Student: The target is thiamine-phosphate synthase from Bacteroidota.

Target sequence: MISKIQYISQPDSRGSHITNVQKALDAGCTWIQLRIKNKPLDWVYREAESAKVLCKSYQSRLIINDFIQLAKDLDSDGVHLGLQDGSVTVAREILGWDKIIGGTANTFDDVVKRSGEQVDYIGLGPYAFTQTKEKLSPILGLLSYEQILAQMKVSGINIPIIAIGGIQIKDMRALSKLGIYGFAISGLLNSLSNPEDIFGMLLKQ

Starting minibinder: MTPEEYKARLDELAENATPDEMKEAADIMGRELKREKRAAQAAGDTEAANEYLAIRFRANDLDMLMGYLKALERKRKRGRQ

Predicted starting complex, target first:
Amino acid sequence: MISKIQYISQPDSRGSHITNVQKALDAGCTWIQLRIKNKPLDWVYREAESAKVLCKSYQSRLIINDFIQLAKDLDSDGVHLGLQDGSVTVAREILGWDKIIGGTANTFDDVVKRSGEQVDYIGLGPYAFTQTKEKLSPILGLLSYEQILAQMKVSGINIPIIAIGGIQIKDMRALSKLGIYGFAISGLLNSLSNPEDIFGMLLKQ
Amino acid sequence: MTPEEYKARLDELAENATPDEMKEAADIMGRELKREKRAAQAAGDTEAANEYLAIRFRANDLDMLMGYLKALERKRKRGRQ
């Protein structure tokens, strides 16, 4: 199952992701992507084990970024694969059809690729500038989203699109009107005094 | 199950389920609906495939609503003084 809001984890000042995952869960997020970069694999395994225990106690879904074998070993709810990560075909062989596999797309050609790979959702971005990532692909903006969604419709591609990269609350209404299924957020959720208000706002739409 | 049967199940859950029951049911239904969509698509039944997908989105929306209400209740219990 997928949700309209996915939280993508960020490390705290000590490098741990757990405090920020806890905050997202307390806000009502039911869909967590654990995204750990630039750490030894054994460190990633330990952090992911802690994240799984935490997500299970909230009955929330845990998606592992990049690490297919970790997702299998942990029995997470699925994996999310960027364009430079492992093969979706291999991930499906390892994880099966009951697990969620998401894929990043930056262009319509990427969307076609992800559709052929039969991902469960597409993370399309970046929508706008964000300092959350070390390297940012070219910004799409609202017009590129509209064009890509129109091309999807013409091509008969109906995989859920999750908008990602620099999403602000003010952007969500316009993107939803274009037919975006949901949003992946990170720093935005961490910056809000009342992060649960995002969910209330989306339910009113 | 048929799309009609899934819709009736979702209505029952909306009326009777706790947030935890809804989350568990949505997980099970989500996997089933994904299998049904694949089968309908392989059989060339585009209308049924789209209907199973739409029901899956309804289940996701209900689960998000229940999660939001649970989070709001936690905020009230911590108290604002």
């Amino acid at each position: 199952m997928i949700s309209k809001i996915q939280y993508i984890s960020q490390p705290d000042s000590r490098g741990s992701h757990i405090t920020n995952v806890q905050k997202a869960l307390d806000a009502g997020c039911t869909w967590i992507q654990l995204r750990i970069k630039n750490k030894p694999l054994d460190w990633v395994y330990r952090e992911a084990e802690s994240a799984k225990v935490l997500c299970k106690s909230y009955q929330s879904r845990l998606i592992i970024n990049d690490f297919i074998q970790l997702a299998k070993d942990l029995d997470s709810d699925g994996v999310h694969l960027g364009l430079q990560d492992g093969s979706v075909t291999v991930a499906r062989e390892i994880l099966g059809w009951d697990k969620i596999i998401g894929g990043t797309a930056n262009t319509f050609d990427d969307v076609v690729k992800r559709s052929g790979e039969q991902v469960d959702y597409i993370g399309l971005g970046p929508y706008a500038f964000t300092q959350t990532k070390e390297k940012l692909s070219p910004i799409l903006g609202l017009l590129s989203y509209e064009q890509i969604l129109a091309q999807m419709k013409v091509s008969g591609i109906n995989i859920p699109i999750i908008a990602i990269g620099g999403i602000q609350i003010k952007d969500m209404r316009a993107l939803s009107k274009l037919g975006i299924y949901g949003f992946a957020i990170s720093g935005l959720l961490n910056s809000l005094s009342n992060p649960e208000d995002i969910f209330g706002m989306l339910l009113k739409q | 199950m048929t799309p009609e049967e899934y819709k009736a199940r979702l209505d029952e859950l909306a009326e009777n389920a706790t947030p935890d029951e809804m989350k568990e049911a949505a997980d099970i239904m989500g996997r089933e609906l994904k299998r049904e969509k694949r089968a309908a698509q392989a059989a060339g039944d585009t209308e049924a495939a789209n209907e199973y997908l739409a029901i899956r989105f309804r289940a996701n929306d209900l689960d998000m609503l229940m999660g939001y209400l649970k989070a709001l209740e936690r905020k009230r219990k911590r108290g604002r003084q």

Tutor: Every ranking here comes from assessing the interface of a predicted structure, so structures and outcomes are computed, not measured.

Student: What does the binder edit Y68F do?

Tutor: The mutant ranks worse than the starting design, which remains the current lead. The edit removes a hydroxyl from helix 3, but neither version is placed reliably on the target, so contacts cannot explain the drop.

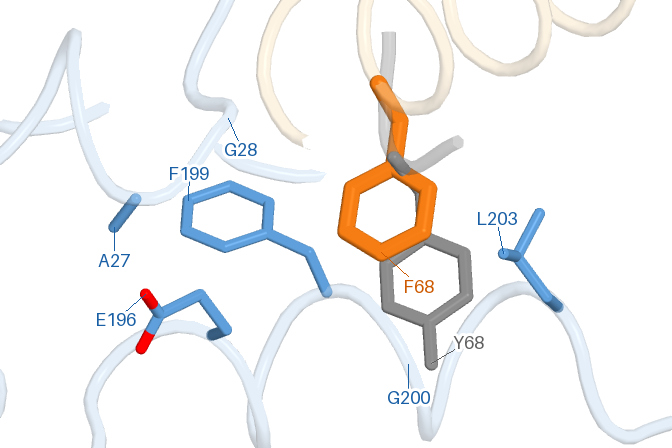
Y68F near target E196, F199 and L203, with the old side chain gray, the new one orange and target residues blue. Here and below, any dashes link polar atoms that lie close in one sampled model; the text goes by what most predictions agree on, which may be fewer bonds.

Student: And Y68H?

Tutor: It ranks about the same and is not kept. With this smaller, more polar ring, the binder's placement is still uncertain.

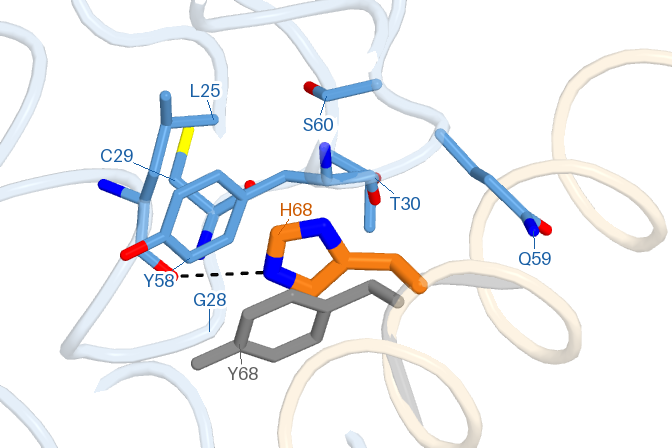
Y68H near target T30, Y58 and Q59, with the old binder laid onto the new pose.

Student: How does M64E fare?

Tutor: Worse than the current lead. A negative charge replaces a hydrophobic side chain on helix 3, and there is still no trustworthy complex to interpret.

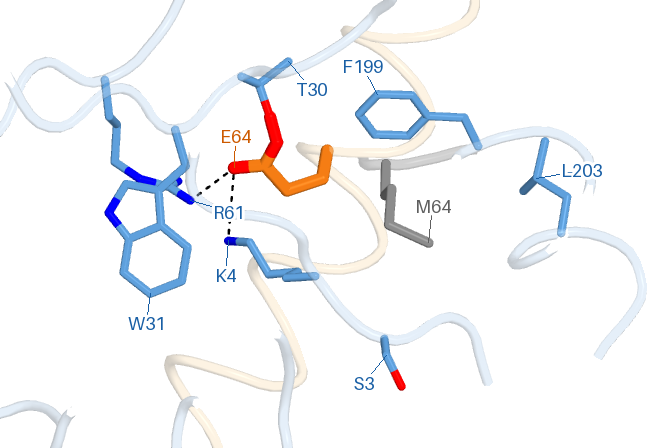
M64E with target K4, F199 and L203.

Student: What about A71I?

Tutor: This mutant also ranks worse. Isoleucine adds branched bulk to helix 3, though without a dependable pose the cause remains open.

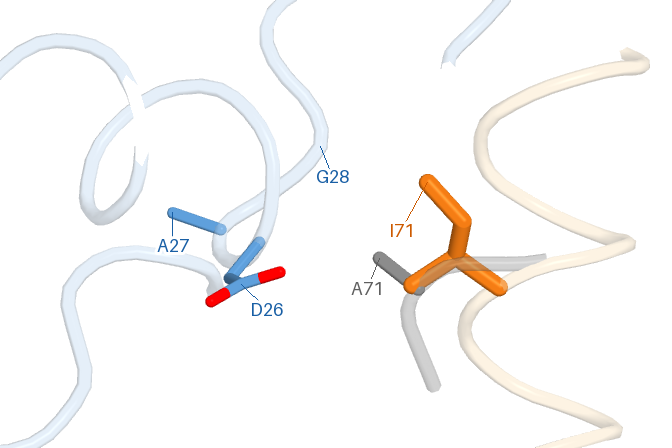
A71I with target D26, A27 and G28.

Student: What happens with K23E?

Tutor: It ranks worse, so the starting design stays. The edit reverses a charge on helix 2, and the binder again finds no convincing place on the target.

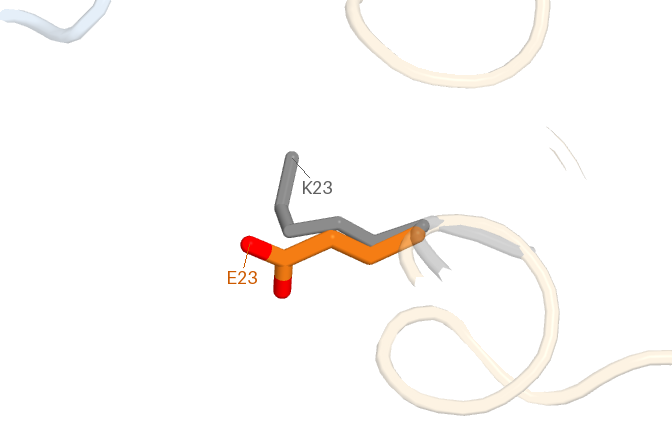
K23E, with the old binder laid onto the new pose.

Student: And F57Q?

Tutor: This mutant ranks far better and becomes the current lead. The binder now has a well-defined predicted pose, with Q57 on helix 3 resting against target Y181. Perhaps a flexible side chain fits where the bulky, rigid phenyl ring does not, but there are no reliable earlier contacts to compare.

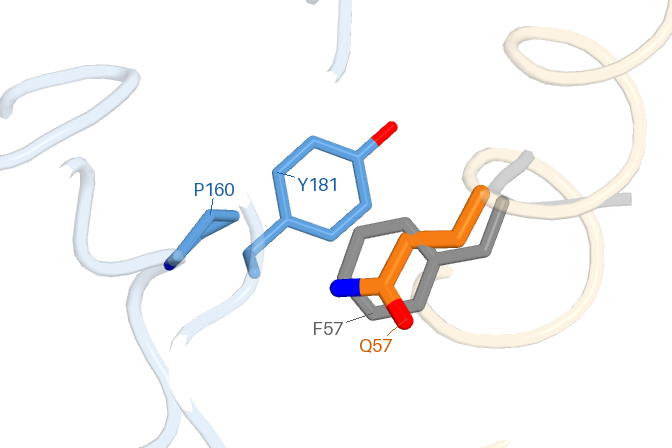
F57Q with target P160 and Y181.

Student: What do Q57K and D61E do together?

Tutor: The pair ranks far worse, and both edits are dropped. K57 still lies against target Y181. One helical turn along, D61 forms a salt bridge with target K4, whereas the longer E61 only touches it. Binder K23 also loses its hydrogen bond to the backbone of target Q59, although binder D20 gains one to Q59 and binder K34 meets target W97. The lost bridge or the added positive charge could be responsible; this mutant cannot separate them.

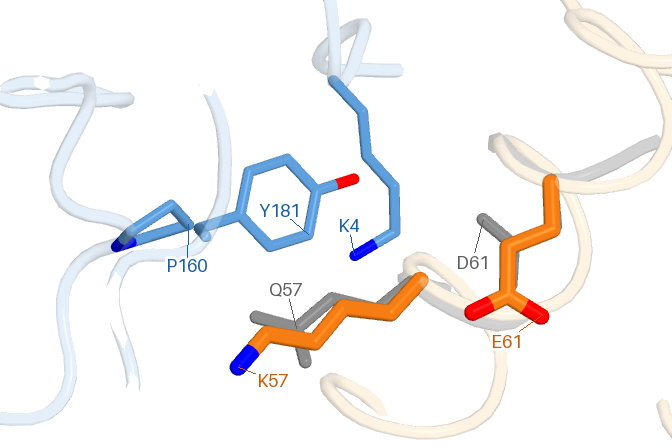
Q57K and D61E with target K4, P160 and Y181.

Student: How about R74D?

Tutor: It ranks far worse than the current lead. R74, on helix 3, forms a salt bridge with target D26, hydrogen-bonds to the backbone of target L25 and D26, and leans on target D26 and Y58. With aspartate, the whole pose becomes uncertain. A short acid cannot donate those hydrogen bonds and would face a like charge, so R74 is probably an anchor.

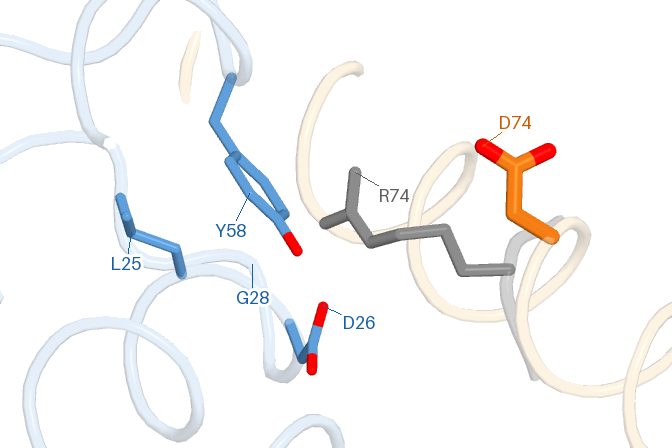
R74D laid onto the earlier design's pose, with target L25, D26 and Y58.

Student: What does A14S do?

Tutor: The mutant ranks better, and S14 is carried forward. Neither alanine nor serine at this helix 1 position keeps a contact with the target. Elsewhere, binder K75 gains packing against target E196, so the benefit may be indirect.

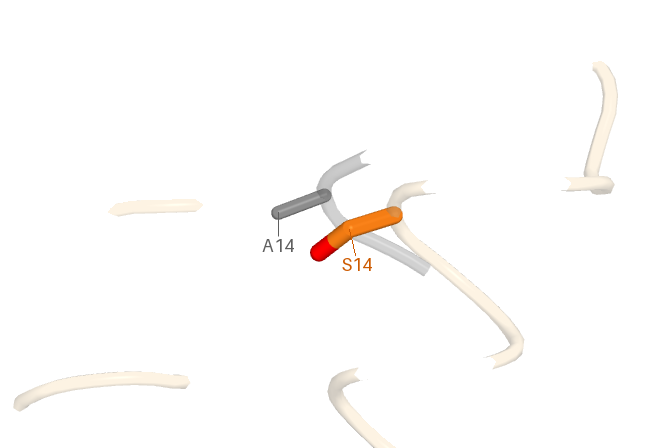
A14S on the binder.

Student: And K75G?

Tutor: That one ranks far worse. K75, on helix 3, hydrogen-bonds to target N194 and lies against target E196 in a salt bridge. Glycine keeps none of this, which likely explains the drop; its flexibility may also loosen the helix.

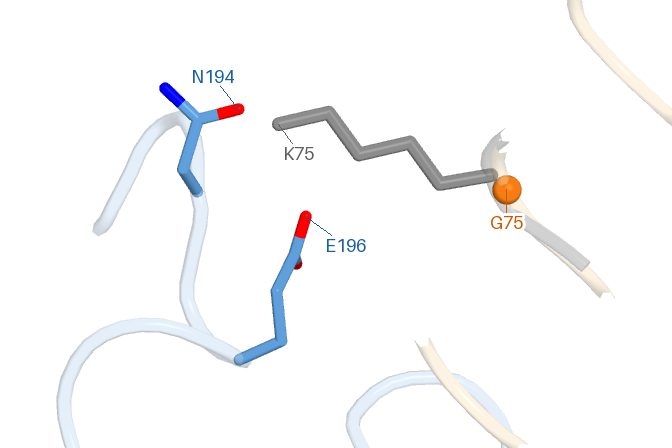
K75G with target N194 and E196.

Student: What about P3K with R56M?

Tutor: Together they rank better, and this mutant becomes the current lead. Position 3, on helix 1, has no lasting target contact either way. On helix 3, R56 only grazes target M1, I2 and D120, and M56 holds no consistent contact. Binder N50 newly settles against target N158, which may help, but neither edit can take the credit alone.

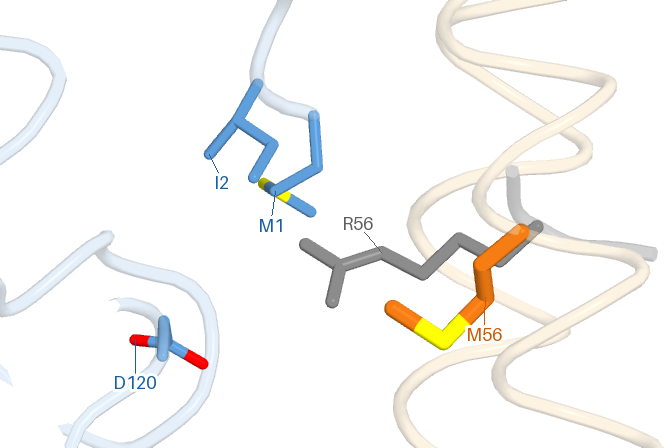
R56M with target M1, I2 and D120.

Student: How does Q57M compare?

Tutor: It ranks level with the current lead, so Q57 stays. Methionine keeps the contact with target Y181 and adds target P160. Glutamine's amide therefore seems dispensable, and what matters may be the flexible, uncharged side chain that both offer.

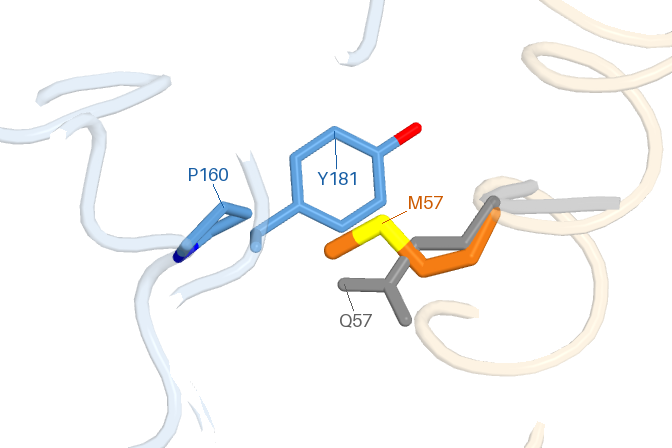
Q57M with target P160 and Y181.

Student: What happens with Y68V?

Tutor: The mutant ranks far worse. In the current lead, Y68 spreads across target E196, F199, G200 and L203. Valine reaches only F199, and a new contact between binder D61 and target L203 does not compensate. This patch of target helix appears to need broad coverage. Ring size may not be everything, since Y68F also ranks worse, albeit in the unreliably placed starting design.

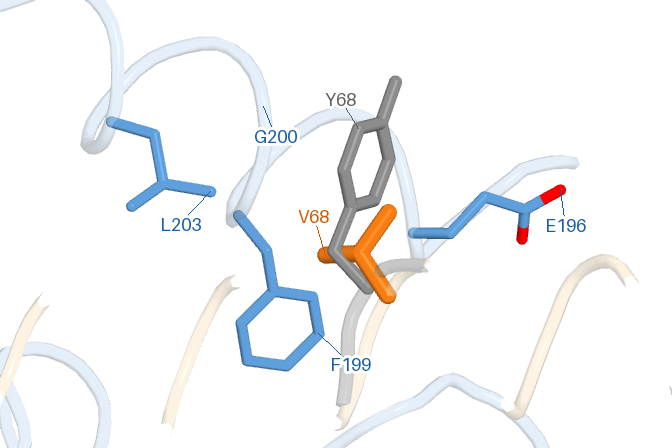
Y68V with target E196, F199, G200 and L203.

Student: And K75D?

Tutor: It ranks far worse. Lysine's bonds to target N194 and E196 give way to a negative charge beside E196. Binder N50, D63 and M64 also lose contacts with target N158, T30 and F199, respectively, while binder D20, K23 and R31 gain them with target Q59, S60 and D98. Since glycine fares badly too, losing lysine's interactions is the likely shared cause, with repulsion a possible extra cost.

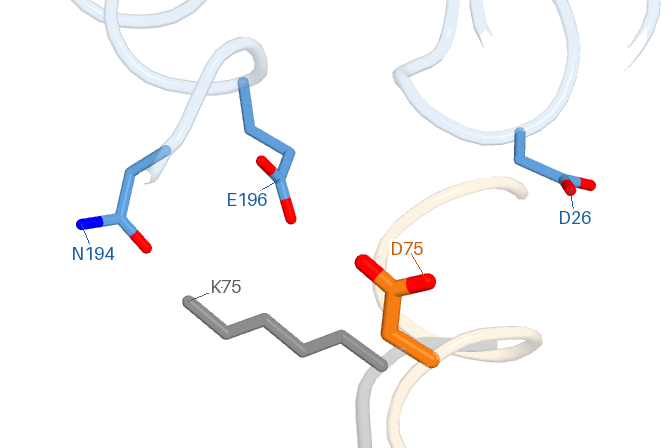
K75D with target D26, N194 and E196.

Student: What do M64L and M66Y do together?

Tutor: The ranking is essentially unchanged, and neither helix 3 edit is kept. Like methionine, L64 nestles against target K4, F199 and L203, but it misses target L202. M66 only brushes target T30 and Q59, whereas Y66 rests on Q59 and hydrogen-bonds to it. Meanwhile, binder K70 loses its bond to Q59 and binder N50 its packing against target N158, as binder D27 and D63 gain packing against target M1 and T30. Gains and losses may cancel.

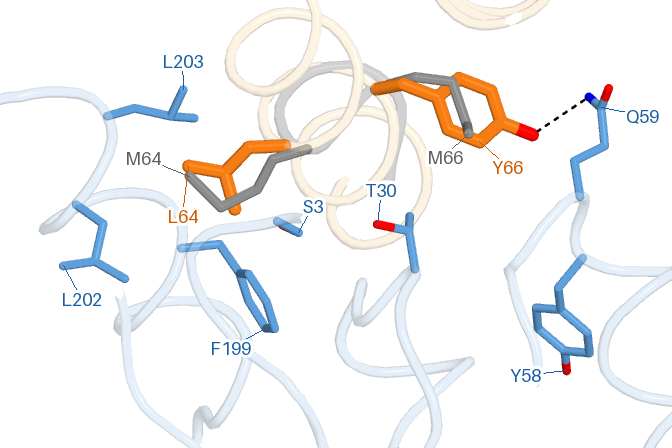
M64L and M66Y with target T30, Q59, F199, L202 and L203.

Student: How about K34R?

Tutor: This mutant ranks worse. K34, on helix 2, forms a salt bridge with target D120 and hydrogen-bonds to the backbone of target W97 and K99, close to the positive target R92. Arginine keeps all that, adding a backbone bond to target D98 and contact with target I100. Elsewhere, binder D63 gains packing against target T30 and binder N50 loses it against target N158. These contacts do not clearly explain the decline.

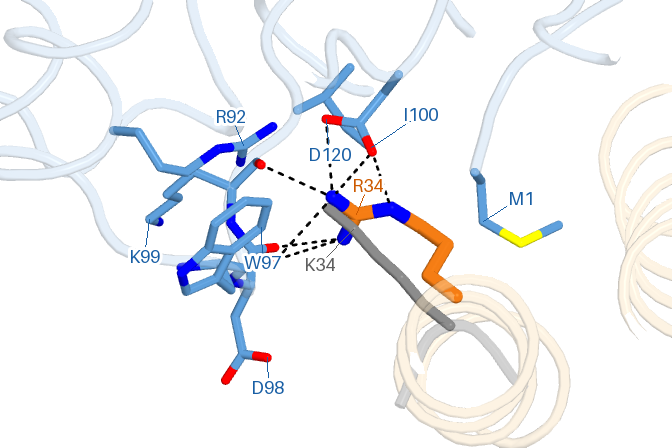
K34R with target R92, W97, D98, K99, I100 and D120.

Student: And K34D?

Tutor: It ranks about the same, so the current lead stands. Aspartate gives up lysine's backbone bonds and salt bridge and sits near the like-charged target D120, while binder D63 gains a salt bridge with target R61. That may compensate, or position 34 may contribute less than its contacts suggest.

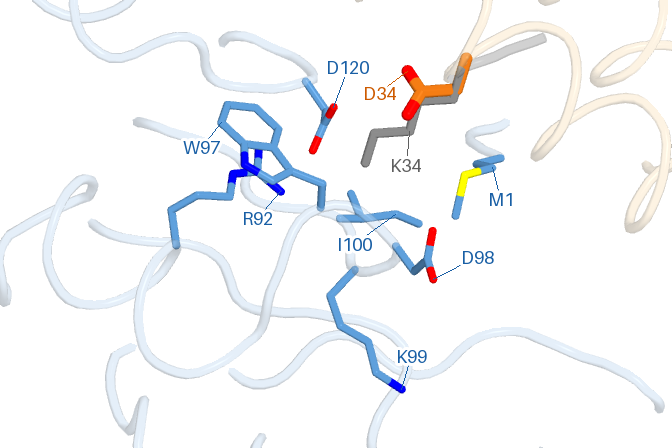
K34D with target R92, W97, K99 and D120.

Student: Which design is best overall?

Tutor: The one carrying P3K, A14S, R56M and F57Q. It ranks far better than the start and has a confidently predicted interface.

Its sequence is: MTKEEYKARLDELSENATPDEMKEAADIMGRELKREKRAAQAAGDTEAANEYLAIMQRANDLDMLMGYLKALERKRKRGRQ

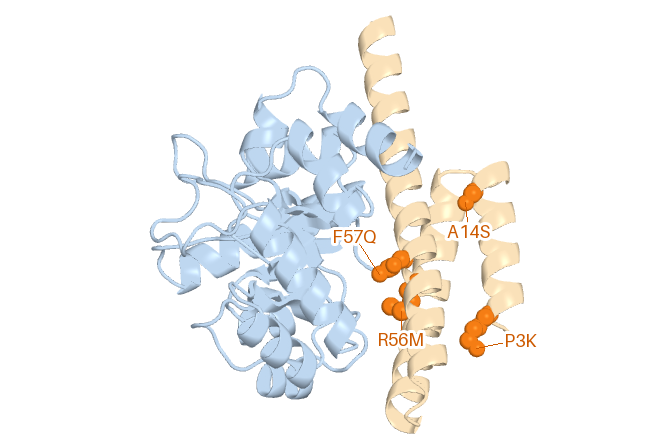
The final complex, with the target pale blue, the binder pale orange and side chains that differ from the start as orange spheres.

Student: So what does this target want from a binder?

Tutor: The predictions favor an interface carried mainly by helix 3. They favor long, positive side chains at binder positions 74 and 75, with arginine facing target D26 and lysine facing target N194 and E196. Tyrosine at 68 covers the target patch around F199 and L203, alongside a hydrophobic residue at 64. At 57, flexible, uncharged glutamine or methionine suits target Y181. Aspartate at 61 pairs with target K4, though its importance is not isolated.

The predictions disfavor phenylalanine at 57, valine at 68, aspartate at 74 or 75, glycine at 75, and Q57K combined with D61E. On helix 2, position 34 accepts lysine or aspartate, yet arginine ranks worse despite touching more of the target, so extra contacts alone do not promise stronger predicted binding.